Researcher: Which surface of the target does this nanobody cover?

Modeller: It covers a face of strands, with neighbouring loops and helices, on a RelE/StbE family mRNA interferase toxin from the Parcubacteria group. The structures here are computed, and each outcome reflects a predicted interface score rather than a measured affinity.

Researcher: The target sequence is: MMRIFEGPRFEKGLARIPRSVQAKLASLLEILRGDPFDVRLHTKPLEEPLRGFFSFRIARDWRVLFRFLDSQEILLLGVKHRKDIYR

The starting nanobody is: QVQLQESGGGLVQAGGSLRLSCTTSGFTISDDLLSWFRQAPGEEREFVGEIYVPRGSTRYADSVKGRFTISRDNAKNTFYLQMNSLKTEDTAVYYCARFTGPSWDPGSRSAYDPWGQGTQVTVSS

The predicted pose of the binder on its target:
């Protein structure tokens, strides 16, 4: 089971997303705790300049950036709408 | 206002050791994900390692794992790169940077801000 830590940028991003998305995120975080590569998350590794980081999906439109601190710890780094990821 | 400054670079013989410092101003490092990068002439900037300060958790590129160690001194607002068993291929300008997220744009540098100015490390054979 993973321990999840929230970075300050993730906390700020979380406050800015719709409450319905916040609710979905809460349930996805329980899935993430159990298995970061669960198919429901659609976890993918990122490429340069973010090599070593991962994203998972909240529904179709939202993405969470994270990385592993070690084999049992995850740092959440940001949450963005998919339209804003490549801007 | 927010700044990073590297120091400790120089010329060192292969097999030797060198300790780089990155001193921060305009923010307290106690909550940050802080990284070291390097860039050799003609190469792209390469990740070296990072530390998540609240947990002390570190991660390293495979090329330096076991030889380089990152640490911090929160009281001095400084984090360090201890480089042991240096090789000529470690020759590069070394940069420190703070992860700020959340631009995931492949061509963007907004994932890290600020960057230091860099310090040269030259490893002679």
């Amino acid at each position: 089971m993973m321990r999840i830590f929230e970075g300050p940028r993730f906390e700020k991003g979380l406050a800015r997303i719709p409450r319905s998305v916040q609710a979905k995120l809460a349930s996805l975080l329980e899935i993430l705790r159990g298995d970061p590569f669960d198919v429901r998350l659609h976890t993918k590794p990122l490429e340069e300049p973010l090599r070593g980081f991962f994203s998972f999906r909240i529904a179709r439109d939202w993405r969470v950036l994270f990385r592993f601190l070690d084999s049992q710890e995850i740092l959440l780094l940001g949450v963005k709408h998919r339209k804003d990821i490549y801007r | 206002q927010v700044q990073l400054q590297e120091s400790g670079g120089g010329l060192v013989q292969a097999g030797g050791s060198l300790r780089l410092s990155c001193t921060t101003s305009g923010f307290t490092i106690s909550d940050d994900l802080l990284s070291w990068f390097r860039q050799a002439p003609g190469e792209e900037r390469e990740f070296v390692g990072e530390i998540y300060v609240p947990r002390g958790s570190t991660r390293y590129a495979d090329s330096v794992k076991g030889r380089f160690t990152i640490s911090r001194d929160n009281a001095k607002n400084t984090f360090y790169l201890q480089m042991n068993s240096l090789k000529t291929e470690d020759t590069a300008v070394y940069y420190c940077a703070r992860f700020t997220g959340p631009s995931w744009d492949p061509g963007s540098r907004s994932a890290y801000d600020p960057w230091g100015q860099g310090t040269q490390v030259t490893v002679s054979s």

Numbering is sequential along each chain, with no antibody scheme. Each round alters the parent, the best nanobody so far. What comes of threonine 58 to isoleucine with tyrosine 112 to valine?

Modeller: Thr58 in CDR2 grazes target Leu69, and Tyr112 in CDR3 grazes target Pro49 and Phe53. The variant is inferior by the score and is dropped. It has no reliable pose, and such light contacts don't explain the loss.

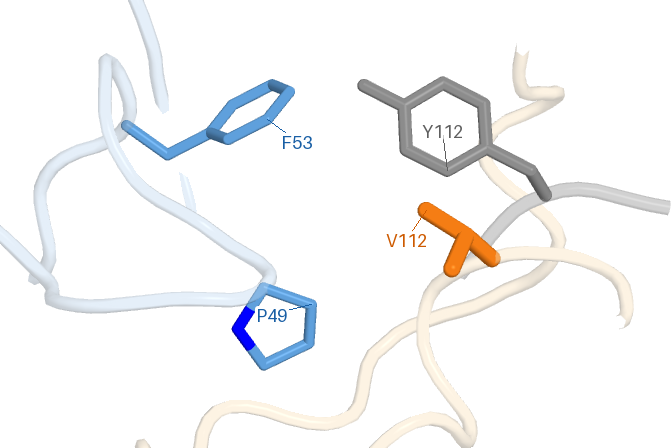
Tyrosine 112 to valine near target Pro49 and Phe53, with the old side chain gray, the new orange and target residues blue. The close-ups each come from a single predicted structure, whose polar contacts are dashed; the description keeps to bonds found in a majority of the models.

Researcher: And aspartate 105 to tryptophan with proline 106 to tyrosine, in CDR3?

Modeller: Asp105 rests on target Tyr86 and shares a backbone hydrogen bond with Ile85; Pro106 brushes target Glu48 and Pro49. The modelled interface deteriorates, so the parent stays. Placement becomes uncertain, perhaps because two large rings crowd the loop.

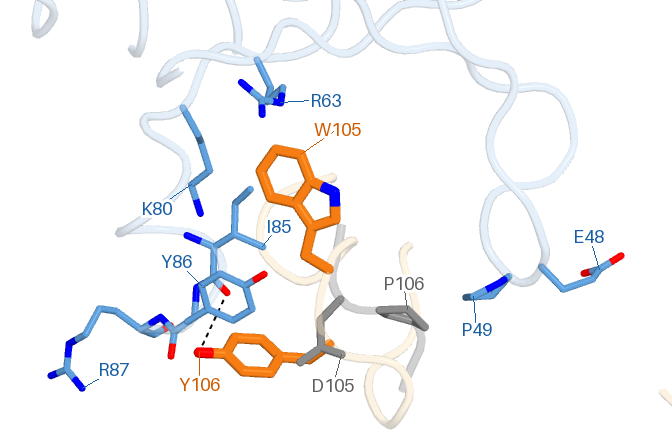
Aspartate 105 to tryptophan and proline 106 to tyrosine, near target Glu48, Pro49, Ile85 and Tyr86.

Researcher: What about serine 30 to aspartate with aspartate 32 to glutamate?

Modeller: Neither CDR1 residue has a lasting target contact. The pair brings a predicted gain and is carried forward. Glu32 forms a salt bridge with target Arg9, while Asp30 has no steady partner. Glutamate's extra carbon plausibly supplies the reach, though neither substitution is tested alone.

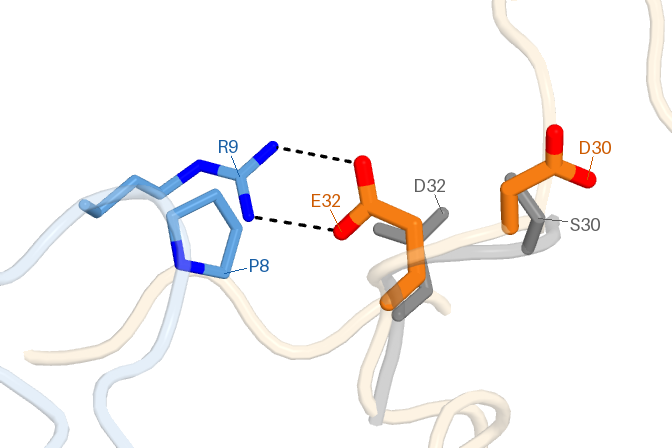
Serine 30 to aspartate and aspartate 32 to glutamate, with target Pro8 and Arg9.

Researcher: In CDR2, arginine 55 to glutamine with serine 57 to glutamate?

Modeller: Arg55 lies on target Phe5 and salt-bridges Glu73, though close to the like-charged Arg3. Ser57 sits against target Leu69. The predicted loss is large, and the parent stands. No dependable pose emerges; removing the bridge while putting charge beside a leucine may be responsible.

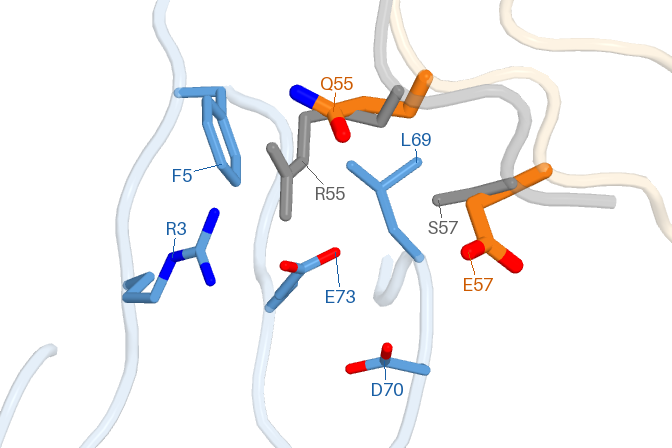
Arginine 55 to glutamine and serine 57 to glutamate, near target Phe5, Leu69 and Glu73.

Researcher: How does glutamate 50 to asparagine fare with tryptophan 104 to glutamine?

Modeller: Glu50 in CDR2 packs and salt-bridges with target Arg67. Trp104 in CDR3, initially among target Leu50, Leu65 and Ile85, lies against target Arg16 and Lys80 in this parent. The variant is far inferior by the score and is discarded. It cannot be placed confidently, and losing either the charge or the broad ring could account for that.

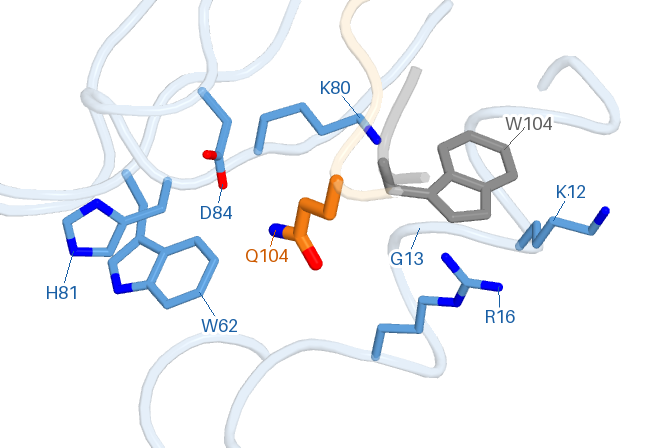
Tryptophan 104 to glutamine, near target Arg16 and Lys80.

Researcher: And glycine 101 to arginine with tyrosine 112 to arginine?

Modeller: These CDR3 residues lightly touch target Leu65 and Phe53, respectively. The modelled interface deteriorates sharply, leaving the parent in place. Without a trustworthy pose, I can only infer that long, charged side chains suit these hydrophobic neighbours poorly.

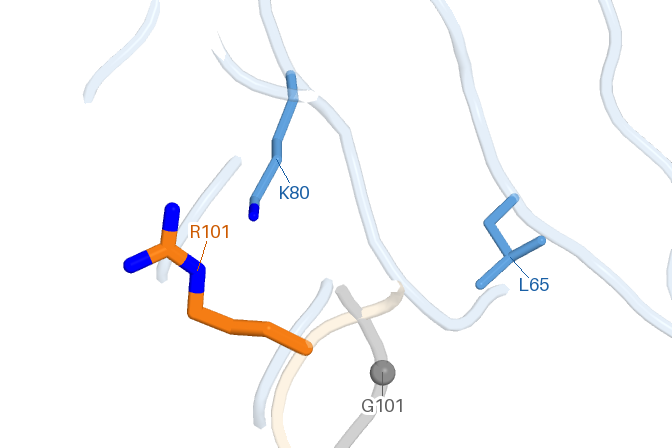
Glycine 101 to arginine, near target Leu65 and Lys80.

Researcher: What of arginine 55 to asparagine with serine 57 to aspartate?

Modeller: Arg55 still meets target Phe5 and Glu73, and Ser57 meets target Leu69. This is a large predicted loss, and neither is kept. The pose is again unresolved. Both pairs tried here remove a positive charge and add a negative one, which the target's acidic Glu73 may disfavor.

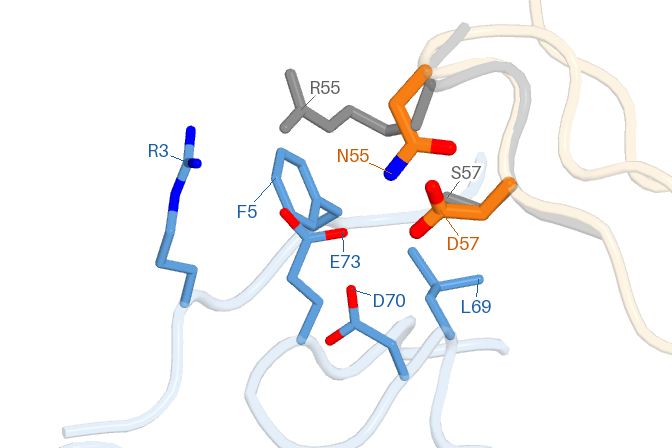
Arginine 55 to asparagine and serine 57 to aspartate, laid onto the parent's pose near target Phe5, Leu69 and Glu73.

Researcher: In CDR3, proline 102 to arginine with serine 110 to arginine?

Modeller: Pro102 presses against target Leu65 and Lys80, with a backbone hydrogen bond to the latter; Ser110 has no regular contact. The variant is superior by the score and becomes the parent. Arg102 keeps that bond, and Arg110 skims target Tyr86 and Arg87. Binder Gly101 gains a backbone bond to target Lys80, while binder Trp104 meets target Gly78 and regains its backbone bond with Ile85. The loop seems to settle better, through either substitution or both.

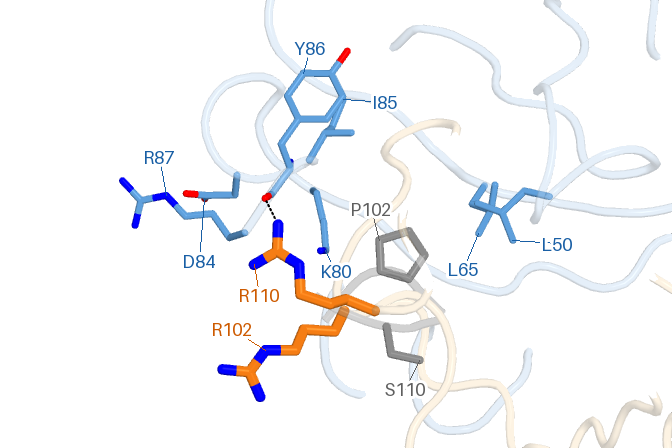
Proline 102 to arginine and serine 110 to arginine, with target Leu65, Lys80, Tyr86 and Arg87.

Researcher: Phenylalanine 99 to valine?

Modeller: Phe99 in CDR3 nestles among target Leu50, Phe53, Leu65 and Leu77, with a backbone bond to Arg9. Valine gives a predicted loss, so phenylalanine stays. The smaller residue keeps the bond but misses Leu50 and Leu65, and binder Gly101 loses its bond to target Lys80. Valine probably underfills this hydrophobic patch.

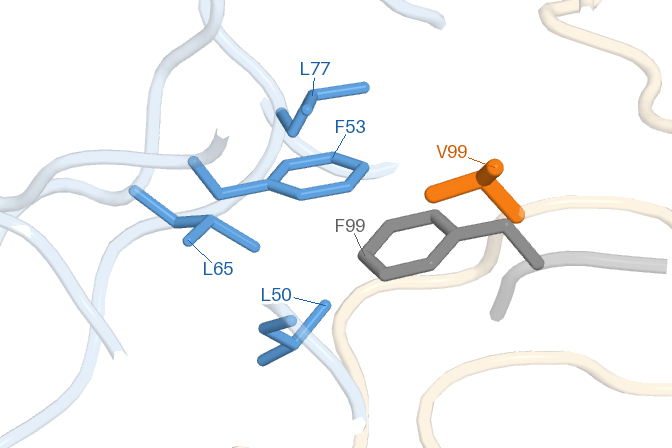
Phenylalanine 99 to valine, with target Leu50, Phe53, Leu65 and Leu77.

Researcher: How about serine 103 to glutamate, in the same loop?

Modeller: Ser103 makes glancing contact with target Leu50, Lys80, Ile85, Tyr86 and Arg87. The modelled interface deteriorates, and serine is retained. Glu103 grazes only Lys80, Ile85 and Tyr86, and binder Trp104 loses its backbone bond with Ile85, suggesting that glutamate unsettles the loop.

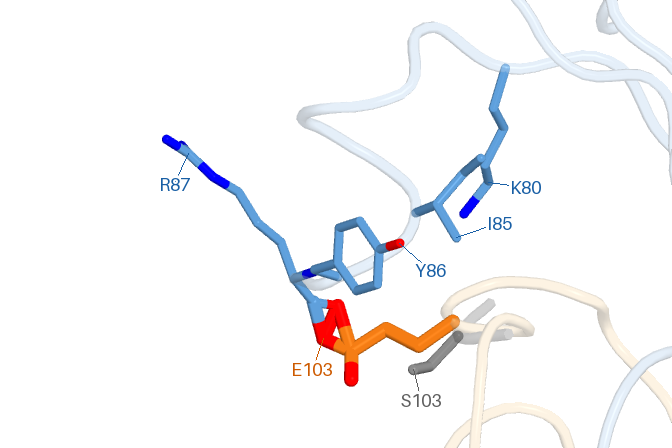
Serine 103 to glutamate, near target Lys80, Ile85, Tyr86 and Arg87.

Researcher: And arginine 98 to lysine?

Modeller: Arg98 in CDR3 sits near the like-charged target Arg9. Lysine is inferior by the score and is set aside. It has no persistent target contact, and binder Thr100 stops packing against Arg9. Arginine may help shape the loop despite the repulsion.

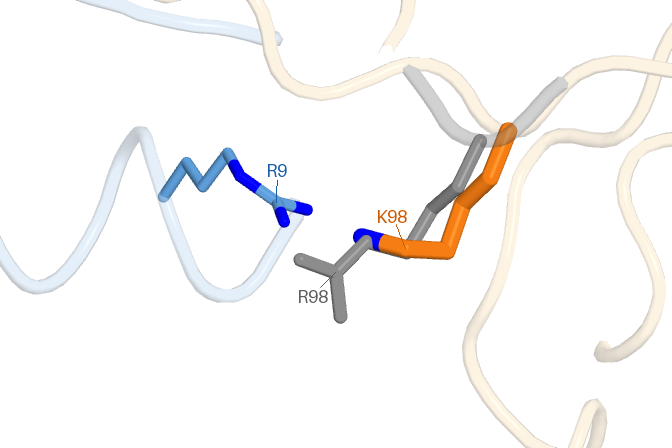
Arginine 98 to lysine, with target Arg9.

Researcher: What does arginine 55 to glycine do?

Modeller: Arg55 has its packing against target Phe5 and its bridge to Glu73. The result is a predicted loss, and the parent remains. Gly55 holds neither contact, although binder Arg59 now reaches target Gly52. This single substitution suggests that arginine's contacts outweigh its closeness to target Arg3.

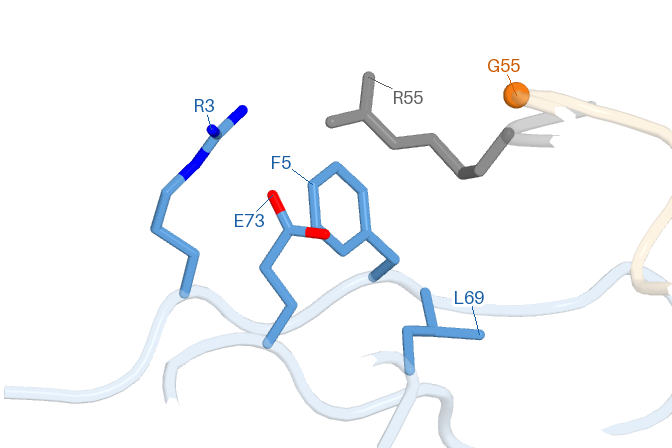
Arginine 55 to glycine, near target Arg3, Phe5 and Glu73.

Researcher: Arginine 102 to proline with serine 103 to glycine?

Modeller: Arg102 has its backbone bond to target Lys80, and Ser103 brushes Lys80, Leu50 and the target's tail. The modelled interface deteriorates, so both are dropped. Pro102 keeps the bond and lies against target Leu65 and Lys80, but Gly103 has no steady contact. Lys80 also loses its bond with binder Gly101 and its packing with binder Trp104. Altered backbone flexibility is a plausible cause.

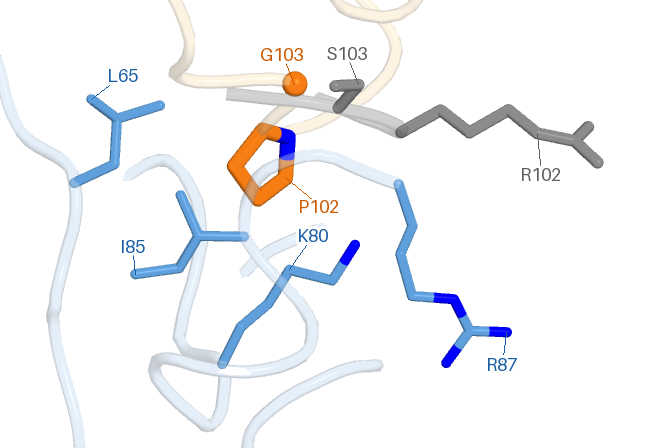
Arginine 102 to proline and serine 103 to glycine near target Leu65, Lys80 and Ile85, with the parent laid onto the new pose.

Researcher: And leucine 33 to arginine with proline 106 to asparagine?

Modeller: Leu33 in CDR1 leans on target Phe53 and Leu77, and Pro106 on target Glu47. A large predicted loss rules the pair out. No convincing pose results; charge on the hydrophobic patch or a looser CDR3 could each contribute.

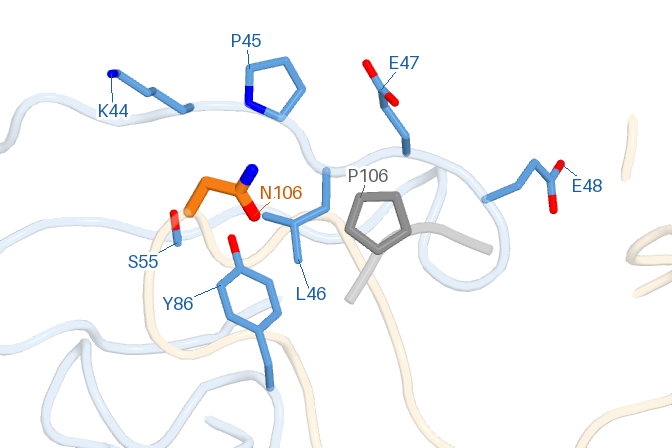
Proline 106 to asparagine, laid onto the parent's pose near target Glu47 and Glu48.

Researcher: What about arginine 110 to valine?

Modeller: Arg110 only skims target Tyr86 and Arg87. Valine is inferior by the score, so arginine stays. Val110 has no stable contact, yet binder Arg59, Ser103 and Tyr112 gain contacts with target Gly52, Ile85 and Leu50, respectively. The contacts leave this loss unexplained.

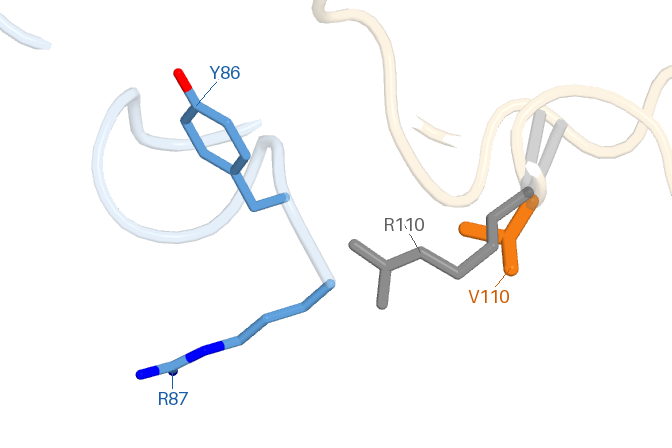
Arginine 110 to valine, with target Tyr86 and Arg87.

Researcher: Aspartate 105 to alanine?

Modeller: In this parent, Asp105 only brushes target Pro49, Ile85 and Tyr86. The modelled interface improves, and alanine is carried forward. Ala105 packs against Tyr86, and binder Tyr112 settles onto target Leu50. A small nonpolar group probably suits these neighbours better than a carboxylate that needs water or a countercharge.

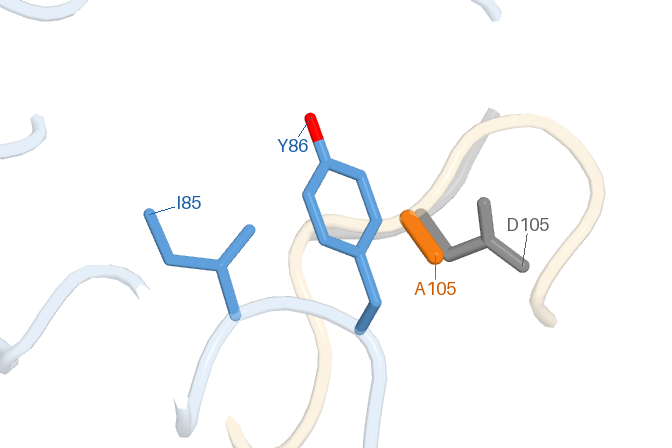
Aspartate 105 to alanine, near target Ile85 and Tyr86.

Researcher: How does glutamate 50 to aspartate fare with serine 103 to methionine?

Modeller: Glu50 packs and salt-bridges with target Arg67, and Ser103 now hydrogen-bonds to the backbone of target Ile85. The variant is about level by the score, so the parent stays. Asp50 keeps the bridge without the packing, Met103 lies against target Tyr86 and Arg87, and binder Gly101 loses its bond to target Lys80. Gains and losses may cancel.

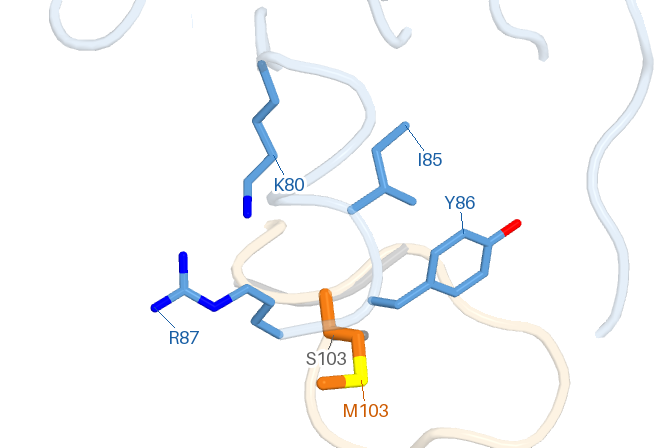
Serine 103 to methionine, near target Lys80, Ile85, Tyr86 and Arg87.

Researcher: Which design is best overall?

Modeller: The one carrying serine 30 to aspartate, aspartate 32 to glutamate, proline 102 to arginine, aspartate 105 to alanine and serine 110 to arginine. It is far superior to the start by the score, with moderate confidence in its modelled interface.

Its sequence is: QVQLQESGGGLVQAGGSLRLSCTTSGFTIDDELLSWFRQAPGEEREFVGEIYVPRGSTRYADSVKGRFTISRDNAKNTFYLQMNSLKTEDTAVYYCARFTGRSWAPGSRRAYDPWGQGTQVTVSS

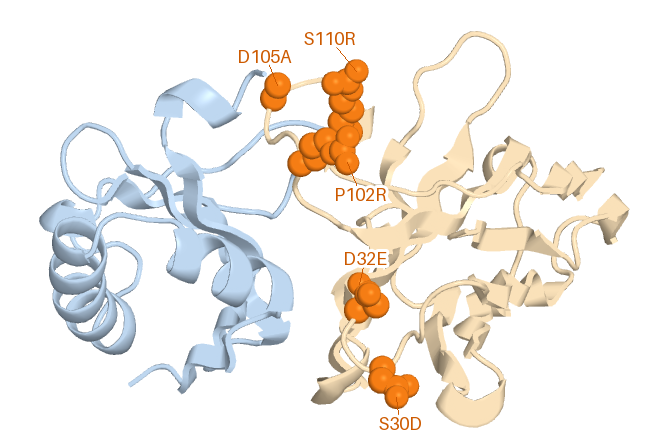
The whole final complex, with the target pale blue, the binder pale orange and side chains that differ from the start as orange spheres.

Researcher: So what does this target want from a binder?

Modeller: The predictions favor a hydrophobic centre: binder Leu33, Phe99 and Trp104 covering target Leu50, Phe53, Leu65 and Leu77, with a ring preferred over valine at 99. Around it they favor complementary charges: acids at binder 32 and 50 for target Arg9 and Arg67, and arginine at binder 55 for target Glu73 and Phe5.

In CDR3 they favor backbone bonds to target Lys80 and Ile85, a small nonpolar residue at 105, and arginines at 98 and 110, whose roles are less clear. They disfavor glutamate at 103 and removing the side chain at 55. On the weaker evidence of paired substitutions, they also argue against acids at 57, bulky rings at 105 and 106, and arginine at 33, 101 or 112, beside the target's hydrophobic patch.